Triosephosphate isomerase, a glycolytic enzyme, offers this binder a surface built from three helical segments and the loops beside them. Its middle is largely nonpolar and its rim carries charges of both signs. The binder is a 64-residue helical minibinder. All structures here are modelled, and every statement about binding is a computed prediction that no experiment has tested.

Target sequence: MKPLLVINFKSYETSFGENAIAIAKASEKVEKETNVKIILAVPFTEIYRIASSTNVDVFAQHVDTLQPGAGTGYTIAEMIKDAGAKGSILNHSEHRLRIDEIEEAIKRLKQNNLKSLVCANTPSATASVSLLGSDIVAMEPPELIGSGISVSKAKPELITQTISKVKALNVKIPILVGAGITNKEDCKKSIELGADGVLLSSVVMKSKDFYKTILDLAEGLIKT

Starting design: MDELFEELFEIYKSNENFTLDKEEFKDNFELFLRYFIKKGLDVSDEEDKEIFKEFFLDLVRQSR

Co-folded model of the target and the binder:
């Protein structure tokens, strides 16, 4: 299986408009040049624009659980599918859900042939959400998000514990790690510790050269 | 089962920042237990019971 590089756009100045397209095109180029699978988790407003102009897989950053119908201000699985998304992030620390909401969102995504990437704060919580039927999980300690200190450096045991706990439940899905990733070496260490890829944001979204930055990170995920 | 539920709810309530009332907590407990059982794990087994307690409490404490 290819290592996963998931770029969470969040809501930076670069997360929409011309810069979002530039990041997507850089990502597409890196994906063609490496053995790394890239997924872009983008604002709702950018799903159609990016999915219609590049071949890189696009995720939403959240979805609501409503069925089609009354729901002013909600964005549902059918809408992101129609816009060209392949899945969604759920339960990021900046947008927490209840357990029942996580479970229902996973089901609604699956009903629409979309993938779920479910985030959690700790090894045990990551293993717990993996049990709910997610397609991908990501472990991100909130105290390291945005810190510039990678989980692979500051708390490598959290990575190995996460893998062990998910394995103990006999769940066989990709396990991503995130928080504080800033360079190729952070990505390399995460893979060496047994992660299947990384979830990251500011290192790309704040970079001066999107292609060079994304290529550098992707090269760190490749086993040699 | 009633003993496990009451034990976990008391531990959950001891946290200053709990957000679920008892009925909501019970709904989440039963939901997670269904998936736990579906995976072939059994809370009457002491090792599986400890896994359930750790995993469920950690998740529900992080939830909205």
């Amino acid at each position: 299986m290819k290592p996963l590089l998931v770029i969470n756009f969040k809501s930076y100045e670069t997360s929409f408009g011309e810069n979002a397209i530039a990041i997507a095109k850089a990502s597409e180029k890196v994906e063609k040049e490496t053995n790394v699978k890239i997924i872009l988790a983008v604002p709702f407003t950018e799903i159609y624009r990016i999915a219609s102009s590049t071949n890189v897989d696009v995720f939403a950053q959240h979805v609501d659980t409503l069925q089609p119908g009354a729901g002013t201000g909600y964005t549902i699985a059918e809408m992101i599918k129609d816009a060209g998304a392949k899945g969604s992030i759920l339960n990021h620390s900046e947008h927490r859900l209840r357990i029942d909401e996580i479970e229902e969102a996973i089901k609604r995504l699956k009903q629409n042939n979309l993938k779920s990437l479910v985030c959690a704060n700790t090894p045990s919580a990551t293993a717990s959400v993996s049990l709910l039927g997610s397609d991908i999980v990501a472990m991100e300690p909130p105290e390291l998000i945005g810190s510039g200190i990678s989980v692979s450096k500051a708390k490598p045991e959290l990575i190995t514990q996460t893998i062990s706990k998910v394995k103990a439940l006999n769940v066989k899905i990709p396990i991503l790690v995130g928080a504080g990733i800033t360079n190729k070496e952070d990505c390399k260490k995460s893979i060496e510790l047994g992660a299947d890829g990384v979830l990251l944001s500011s290192v790309v979204m704040k970079s001066k050269d999107f292609y060079k930055t994304i290529l550098d990170l992707a090269e760190g995920l490749i086993k040699t | 089962m009633d003993e496990l539920f009451e034990e976990l709810f008391e531990i959950y309530k001891s946290n200053e920042n709990f957000t679920l009332d008892k009925e909501e907590f019970k709904d989440n407990f039963e939901l997670f237990l269904r998936y736990f059982i579906k995976k072939g794990l059994d809370v009457s087994d002491e090792e599986d019971k400890e896994i359930f307690k750790e995993f469920f409490l950690d998740l529900v404490r992080q939830s909205r």

On the target, Ile99 lies near the centre of the site, with Ser128, Val129, Leu131, Leu132 and Leu169 supplying more of the nonpolar face. Arg98, Asp100, Glu101, Glu103 and Lys165 provide the charge. The binder covers this surface with its second and third helices and its C-terminal tail. Each mutant below is compared with the working design, the best design found up to that point.

### Mutant 1: Tyr35 and Ser63

This mutant has methionine in place of Tyr35 and tyrosine in place of Ser63. Tyr35, on helix 2, hydrogen-bonds to the target's Glu103 and packs against Glu103, Leu131 and Leu132. Ser63, in the C-terminal tail, only grazes Leu97, Arg98 and Ile99. The mutant is predicted to bind much worse, and the working design stands. The model gives no reliable placement of the complex, so the new contacts cannot be read. Methionine cannot replace the hydrogen bond to Glu103, which may contribute, but the two changes are not separated.

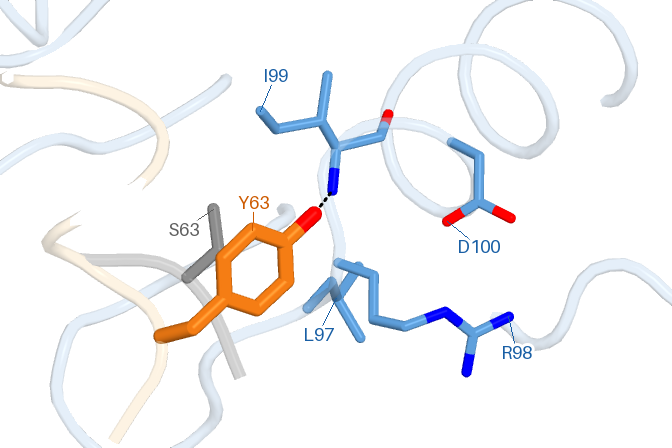
Tyrosine in place of Ser63, near the target's Leu97, Arg98, Ile99 and Asp100; the old side chain is gray, the new one orange and the target's residues blue. These views use one predicted model apiece and draw its polar contacts as dashes; a bond that most other predictions lack is treated as absent in the text.

### Mutant 2: Asn28, Tyr35, Leu41 and Phe55

Four changes come together: histidine in place of Asn28, threonine in place of Tyr35, lysine in place of Leu41 and tyrosine in place of Phe55. Asn28 packs against the target's Ile99 and hydrogen-bonds to the backbone of Asp100. Tyr35 has the contacts described above, and Leu41 lightly meets Leu169. Phe55, on helix 3, packs against Ser124, Ala127, Lys165 and Leu169, while its backbone hydrogen-bonds to Ser128. By the model, this mutant is far less likely to bind, and none of its changes is kept. His28 loses the hydrogen bond to Asp100, and Thr35 keeps only Leu131. Lys41 and Tyr55 each gain a hydrogen bond to the target's backbone, at Ala168 and Lys165. Those gains evidently do not compensate, though which change costs most is unknown.

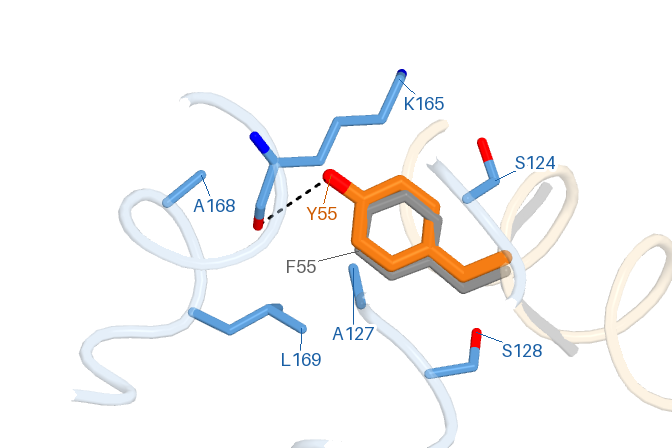
Tyrosine in place of Phe55, with the target's Ser124, Ala127, Ser128, Lys165, Ala168 and Leu169.

### Mutant 3: Tyr35

Here asparagine stands alone in place of Tyr35, the residue that bonds to the target's Glu103 and covers Leu131 and Leu132. Predicted affinity is essentially unchanged, and the working design keeps its tyrosine. Asn35 still hydrogen-bonds to Glu103 and packs against Leu132, but gives up Leu131. A likely reading is that the retained polar contact offsets the loss of the aromatic ring.

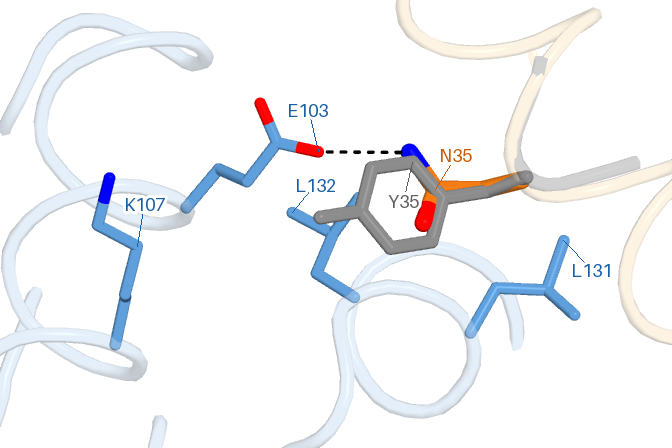
Asparagine in place of Tyr35, with the target's Glu103, Lys107, Leu131 and Leu132.

### Mutant 4: Leu59

The change is glutamate in place of Leu59, a helix 3 residue that packs against the target's Ile99, Ser128 and Val129. The result is a much poorer predicted binder, and the change is dropped. No dependable pose emerges, so there are no new contacts to describe. The probable cause is a negative charge placed where the target offers mostly nonpolar surface.

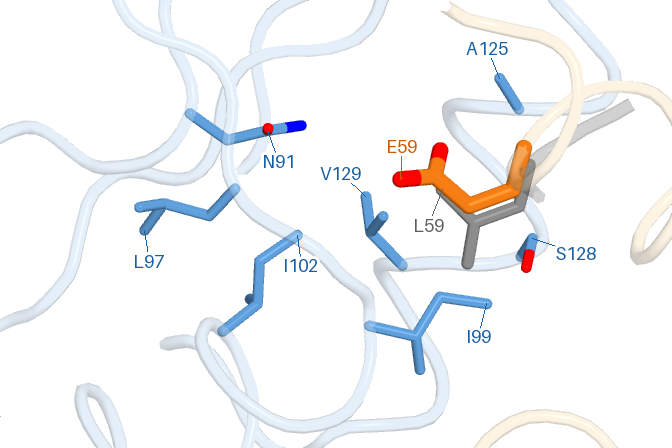
Glutamate in place of Leu59, with the target's Asn91, Leu97, Ile99, Ile102, Ala125, Ser128 and Val129.

### Mutant 5: Ser63

Aspartate goes in place of Ser63, whose touch on the target's Leu97, Arg98 and Ile99 is slight. Predicted affinity is lower, and serine stays. Asp63 makes only marginal contact with Arg96. Nearby, Gln62 no longer packs against Ala125, and Arg64 loses both its packing on Arg96 and its backbone pairing with Leu97. The damage therefore seems to lie in a loosened tail; an acid might have been expected to suit this arginine-rich edge, and the contacts do not show why it fails to.

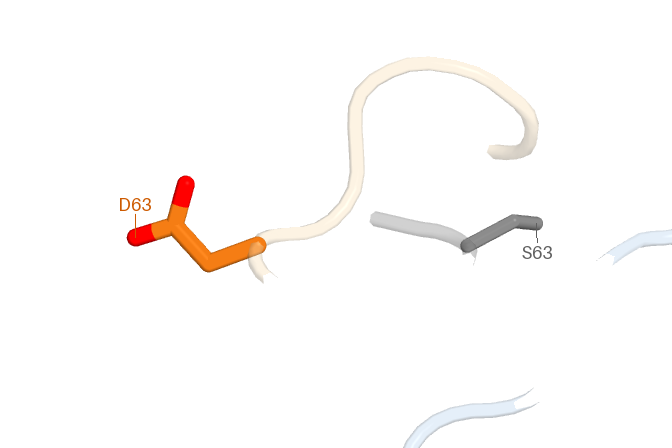
Aspartate in place of Ser63, with the old binder laid onto the new pose and no target residue close enough to be drawn.

### Mutant 6: Tyr35, Lys39, Asp42 and Phe55

The changes are histidine in place of Tyr35, arginine in place of Lys39, serine in place of Asp42 and glutamine in place of Phe55. Tyr35 and Phe55 have the contacts already given. Lys39 packs against the target's Leu131 and Asn170 and hydrogen-bonds to the backbone of Asn170, whereas Asp42 has no steady contact. The mutant is predicted to bind worse, so the working design is retained. His35 holds Glu103 and adds a hydrogen bond to the backbone of Leu131, but Arg39 keeps only Leu131. Gln55 retains its backbone bond to Ser128 and loses all side-chain packing. That loss of nonpolar contact is a plausible cause, although the changes are not tested apart.

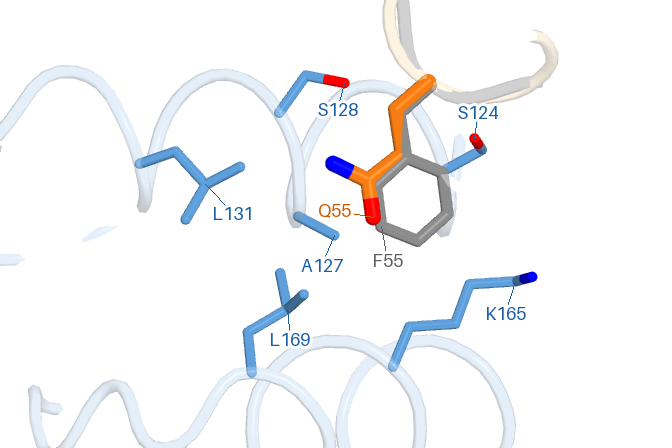
Glutamine in place of Phe55, with the target's Ser124, Ala127, Ser128, Leu131, Lys165 and Leu169.

### Mutant 7: Lys39 and Phe55

Asparagine is placed in place of Lys39 and leucine in place of Phe55, two positions whose contacts on the target are described above. This is a better predicted binder, and both changes enter the working design. Asn39 now packs against Leu131 and hydrogen-bonds to its backbone. Leu55 keeps Ser124, Leu169 and the backbone bond to Ser128, while giving up Ala127 and Lys165. A smaller nonpolar side chain may simply sit more comfortably here, but the pair shares the credit.

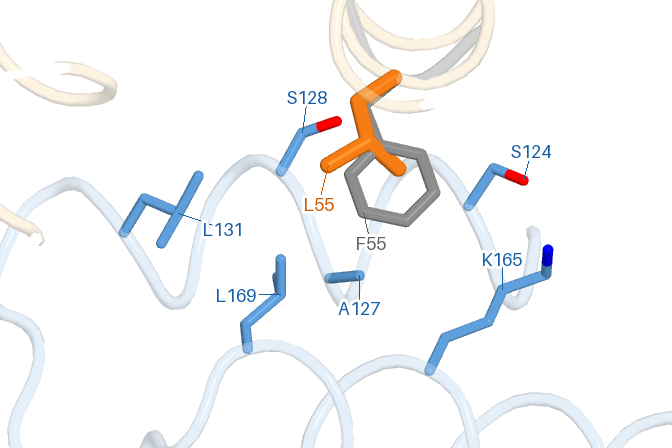
Leucine in place of Phe55, with the target's Ser124, Ala127, Ser128, Leu131, Lys165 and Leu169.

### Mutant 8: Phe32

Histidine takes the place of Phe32, a helix 2 residue that packs against the target's Ser128 and Leu131. By the model, the mutant is much less likely to bind, and phenylalanine remains. His32 hydrogen-bonds to Ser128 through both its side chain and its backbone, yet no longer packs against Leu131. The likely reason is that a more polar ring is a poor exchange for nonpolar contact, even with hydrogen bonds gained.

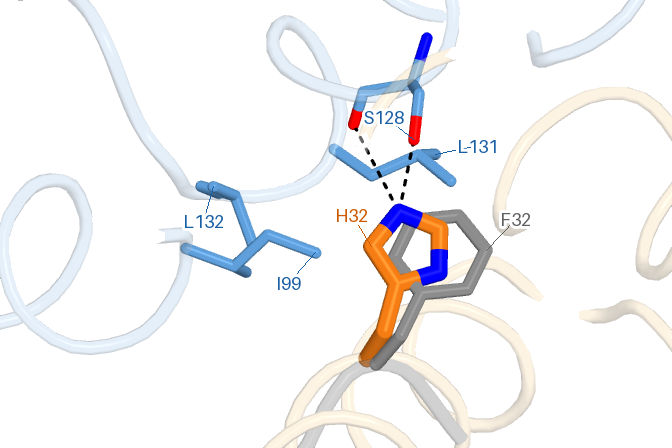
Histidine in place of Phe32, with the target's Ile99, Ser128, Leu131 and Leu132.

### Mutant 9: Val60 and Arg64

This mutant has phenylalanine in place of Val60 and leucine in place of Arg64. Val60 lightly touches the target's Ile99. Arg64 forms a salt bridge with Glu101, hydrogen-bonds to the backbone of Arg96, pairs through its own backbone with Leu97 and packs along Arg96, Leu97 and Arg98, despite the like charge of Arg98. Predicted affinity is far lower, and neither change is carried forward. Phe60 does pack against Ile99, but Leu64 has no steady contact. Losing the charge that pairs with Glu101 probably hurts, though the larger residue at position 60 may share the blame.

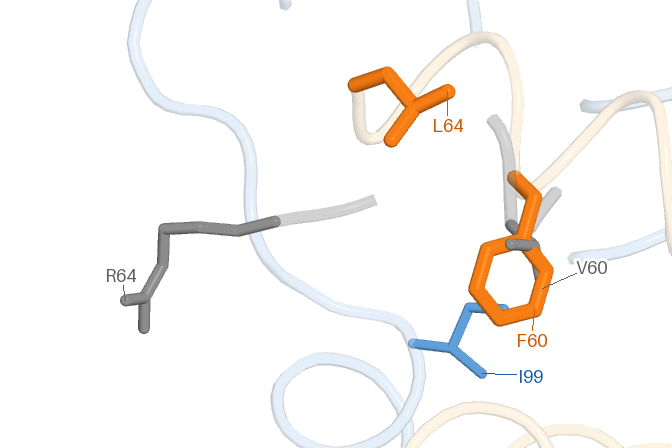
Leucine in place of Arg64 and phenylalanine in place of Val60, with the old binder laid onto the new pose and the target's Ile99 drawn.

### Mutant 10: Glu54

Alanine is tested in place of Glu54, which forms a salt bridge with the target's Lys165 and both hydrogen-bonds to and packs against Ser124. The mutant is a poorer predicted binder, and glutamate is kept. Ala54 has no steady contact of its own, while the binder's Asp58 picks up a hydrogen bond to Ser124. That substitute leaves Lys165 without its opposite charge, which probably explains the loss.

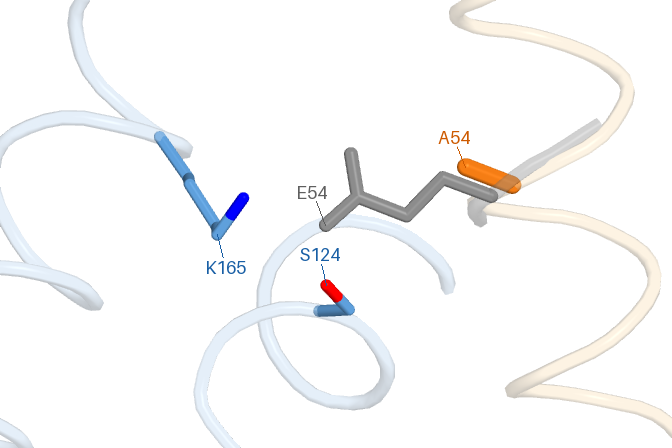
Alanine in place of Glu54, with the target's Ser124 and Lys165.

### Mutant 11: Leu41 and Asp58

The two changes are isoleucine in place of Leu41, which hardly meets the target's Leu169, and asparagine in place of Asp58, which hydrogen-bonds to Thr122 and packs against Ser124. The pair is predicted to bind worse, and the working design is unaltered. Ile41 touches Leu169 as lightly as before; Asn58 keeps Ser124 but not the bond to Thr122. That missing bond is a possible cause, but the pairing leaves it unproven.

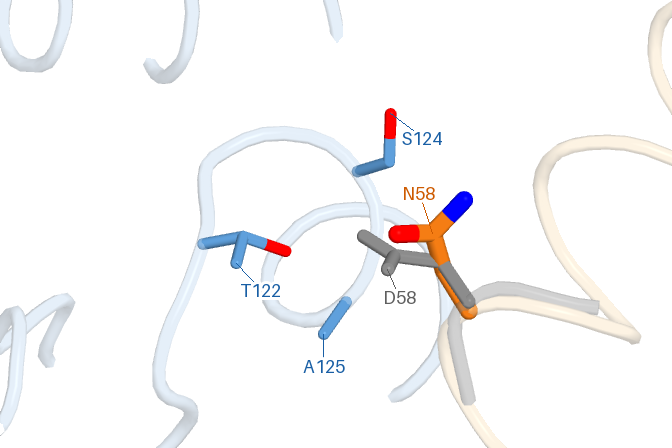
Asparagine in place of Asp58, with the target's Thr122, Ser124 and Ala125.

### Mutant 12: Leu55

Asparagine replaces the newly adopted leucine, in place of Leu55, which packs against the target's Ser124 and Leu169 and bonds through its backbone to Ser128. By the model, the mutant is less likely to bind, and leucine stays. Asn55 keeps only the backbone bond. The binder's Phe36 and Leu41 shift onto Leu169, without making up the difference. A polar amide is probably ill-suited to this nonpolar spot.

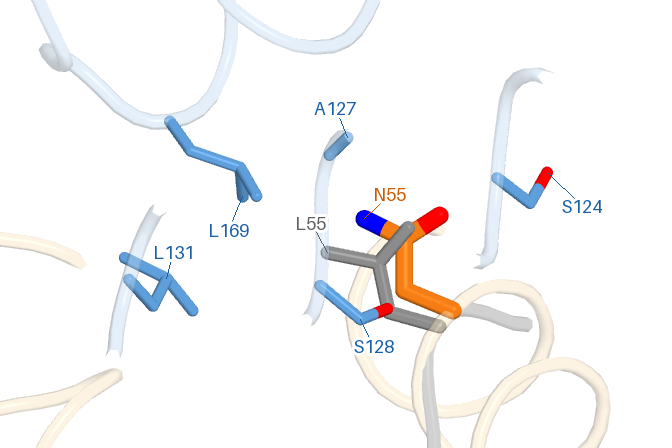
Asparagine in place of Leu55, with the target's Ser124, Ala127, Ser128, Leu131 and Leu169.

### Mutant 13: Asn28

Glutamine is introduced in place of Asn28, which in the working design packs against the target's Ile99. Predicted affinity is higher, and the change is adopted. Gln28 packs against Ile99 and Asp100 and hydrogen-bonds to the backbone of both, as well as to the side chain of Asp100. The longer side chain keeps the same amide group and probably reaches these partners more easily.

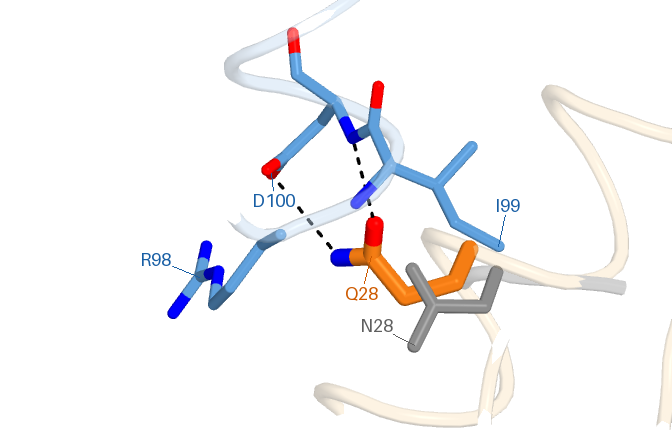
Glutamine in place of Asn28, with the target's Arg98, Ile99 and Asp100.

### Mutant 14: Ser14, Leu31, Tyr35 and Asp58

Four changes are combined: glycine in place of Ser14, threonine in place of Leu31, asparagine in place of Tyr35 and alanine in place of Asp58. Ser14 has no steady contact. Leu31 packs against the target's Asp100 and Glu103, and Tyr35 has its familiar contacts. Asp58 hydrogen-bonds to Thr122 and the backbone of Ala125 and packs against Ser124. The mutant is predicted to bind better and becomes the working design. Thr31 keeps both acids and adds Ile99; Asn35 holds Glu103 and Leu132; Ala58 packs against Ser124 and Ala125. Threonine may suit the acidic neighbours better than leucine does, but the gain belongs to the set.

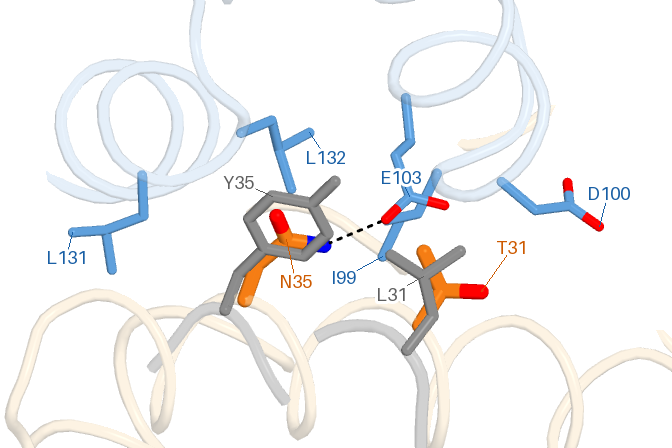
Threonine in place of Leu31 and asparagine in place of Tyr35, with the target's Ile99, Asp100, Glu103, Leu131 and Leu132.

### Mutant 15: Arg34

Phenylalanine is placed in place of Arg34, which forms a salt bridge with the target's Glu103. Predicted affinity is about the same, and arginine is retained. Phe34 only brushes Glu103. The salt bridge therefore appears to add little, perhaps because Asn35 also engages Glu103.

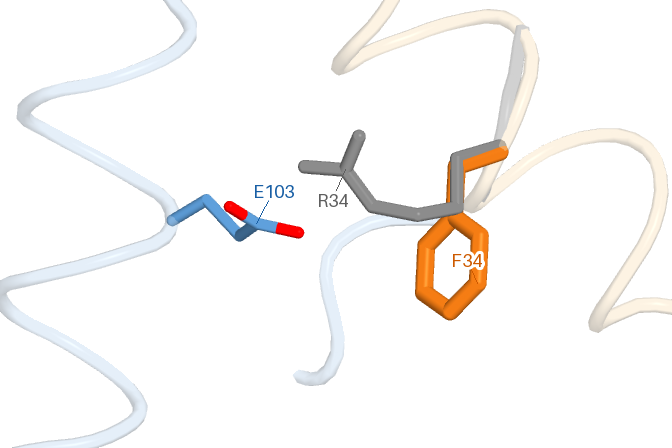
Phenylalanine in place of Arg34, with the target's Glu103.

### The best design and what the target favors

The best design is mutant 14, which is predicted to bind much better than the starting design.

Final design: MDELFEELFEIYKGNENFTLDKEEFKDQFETFLRNFIKNGLDVSDEEDKEIFKELFLALVRQSR

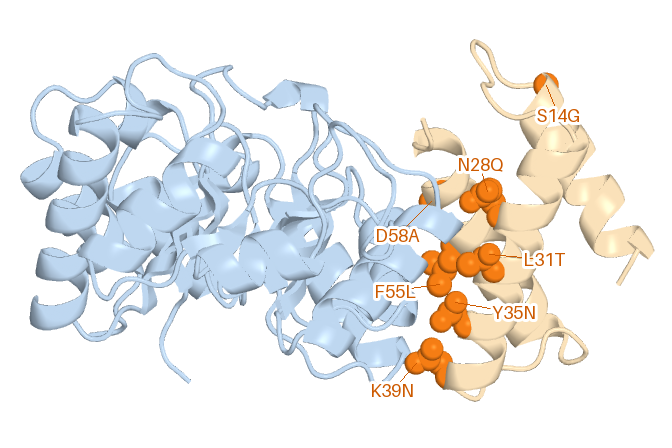
The whole final complex, with the target pale blue, the binder pale orange and the side chains that differ from the starting design as orange spheres.

The predictions favor a nonpolar core flanked by matched polar groups. Binder positions 32, 55 and 59 carry the core, facing the target's Ile99, Ser128, Val129 and Leu169. Phenylalanine suits position 32 and leucine suits 55 and 59; histidine at 32, asparagine at 55 and glutamate at 59 all score as losses on their own.

Around that core, position 28 favors glutamine, which can bond to Ile99 and Asp100. Position 54 favors glutamate, opposite Lys165. Position 35 accepts asparagine in place of tyrosine, provided Glu103 stays engaged. Arginine at 64 looks valuable beside Glu101, although its replacement was tested only alongside another change. Serine at 63 is preferable to aspartate.

Other positions are less certain. Asparagine at 39, threonine at 31 and alanine at 58 appear only within successful combinations, and the charge at 34 seems dispensable. Above all, the predictions advise against putting polar or charged side chains into the nonpolar core, even when they gain a hydrogen bond.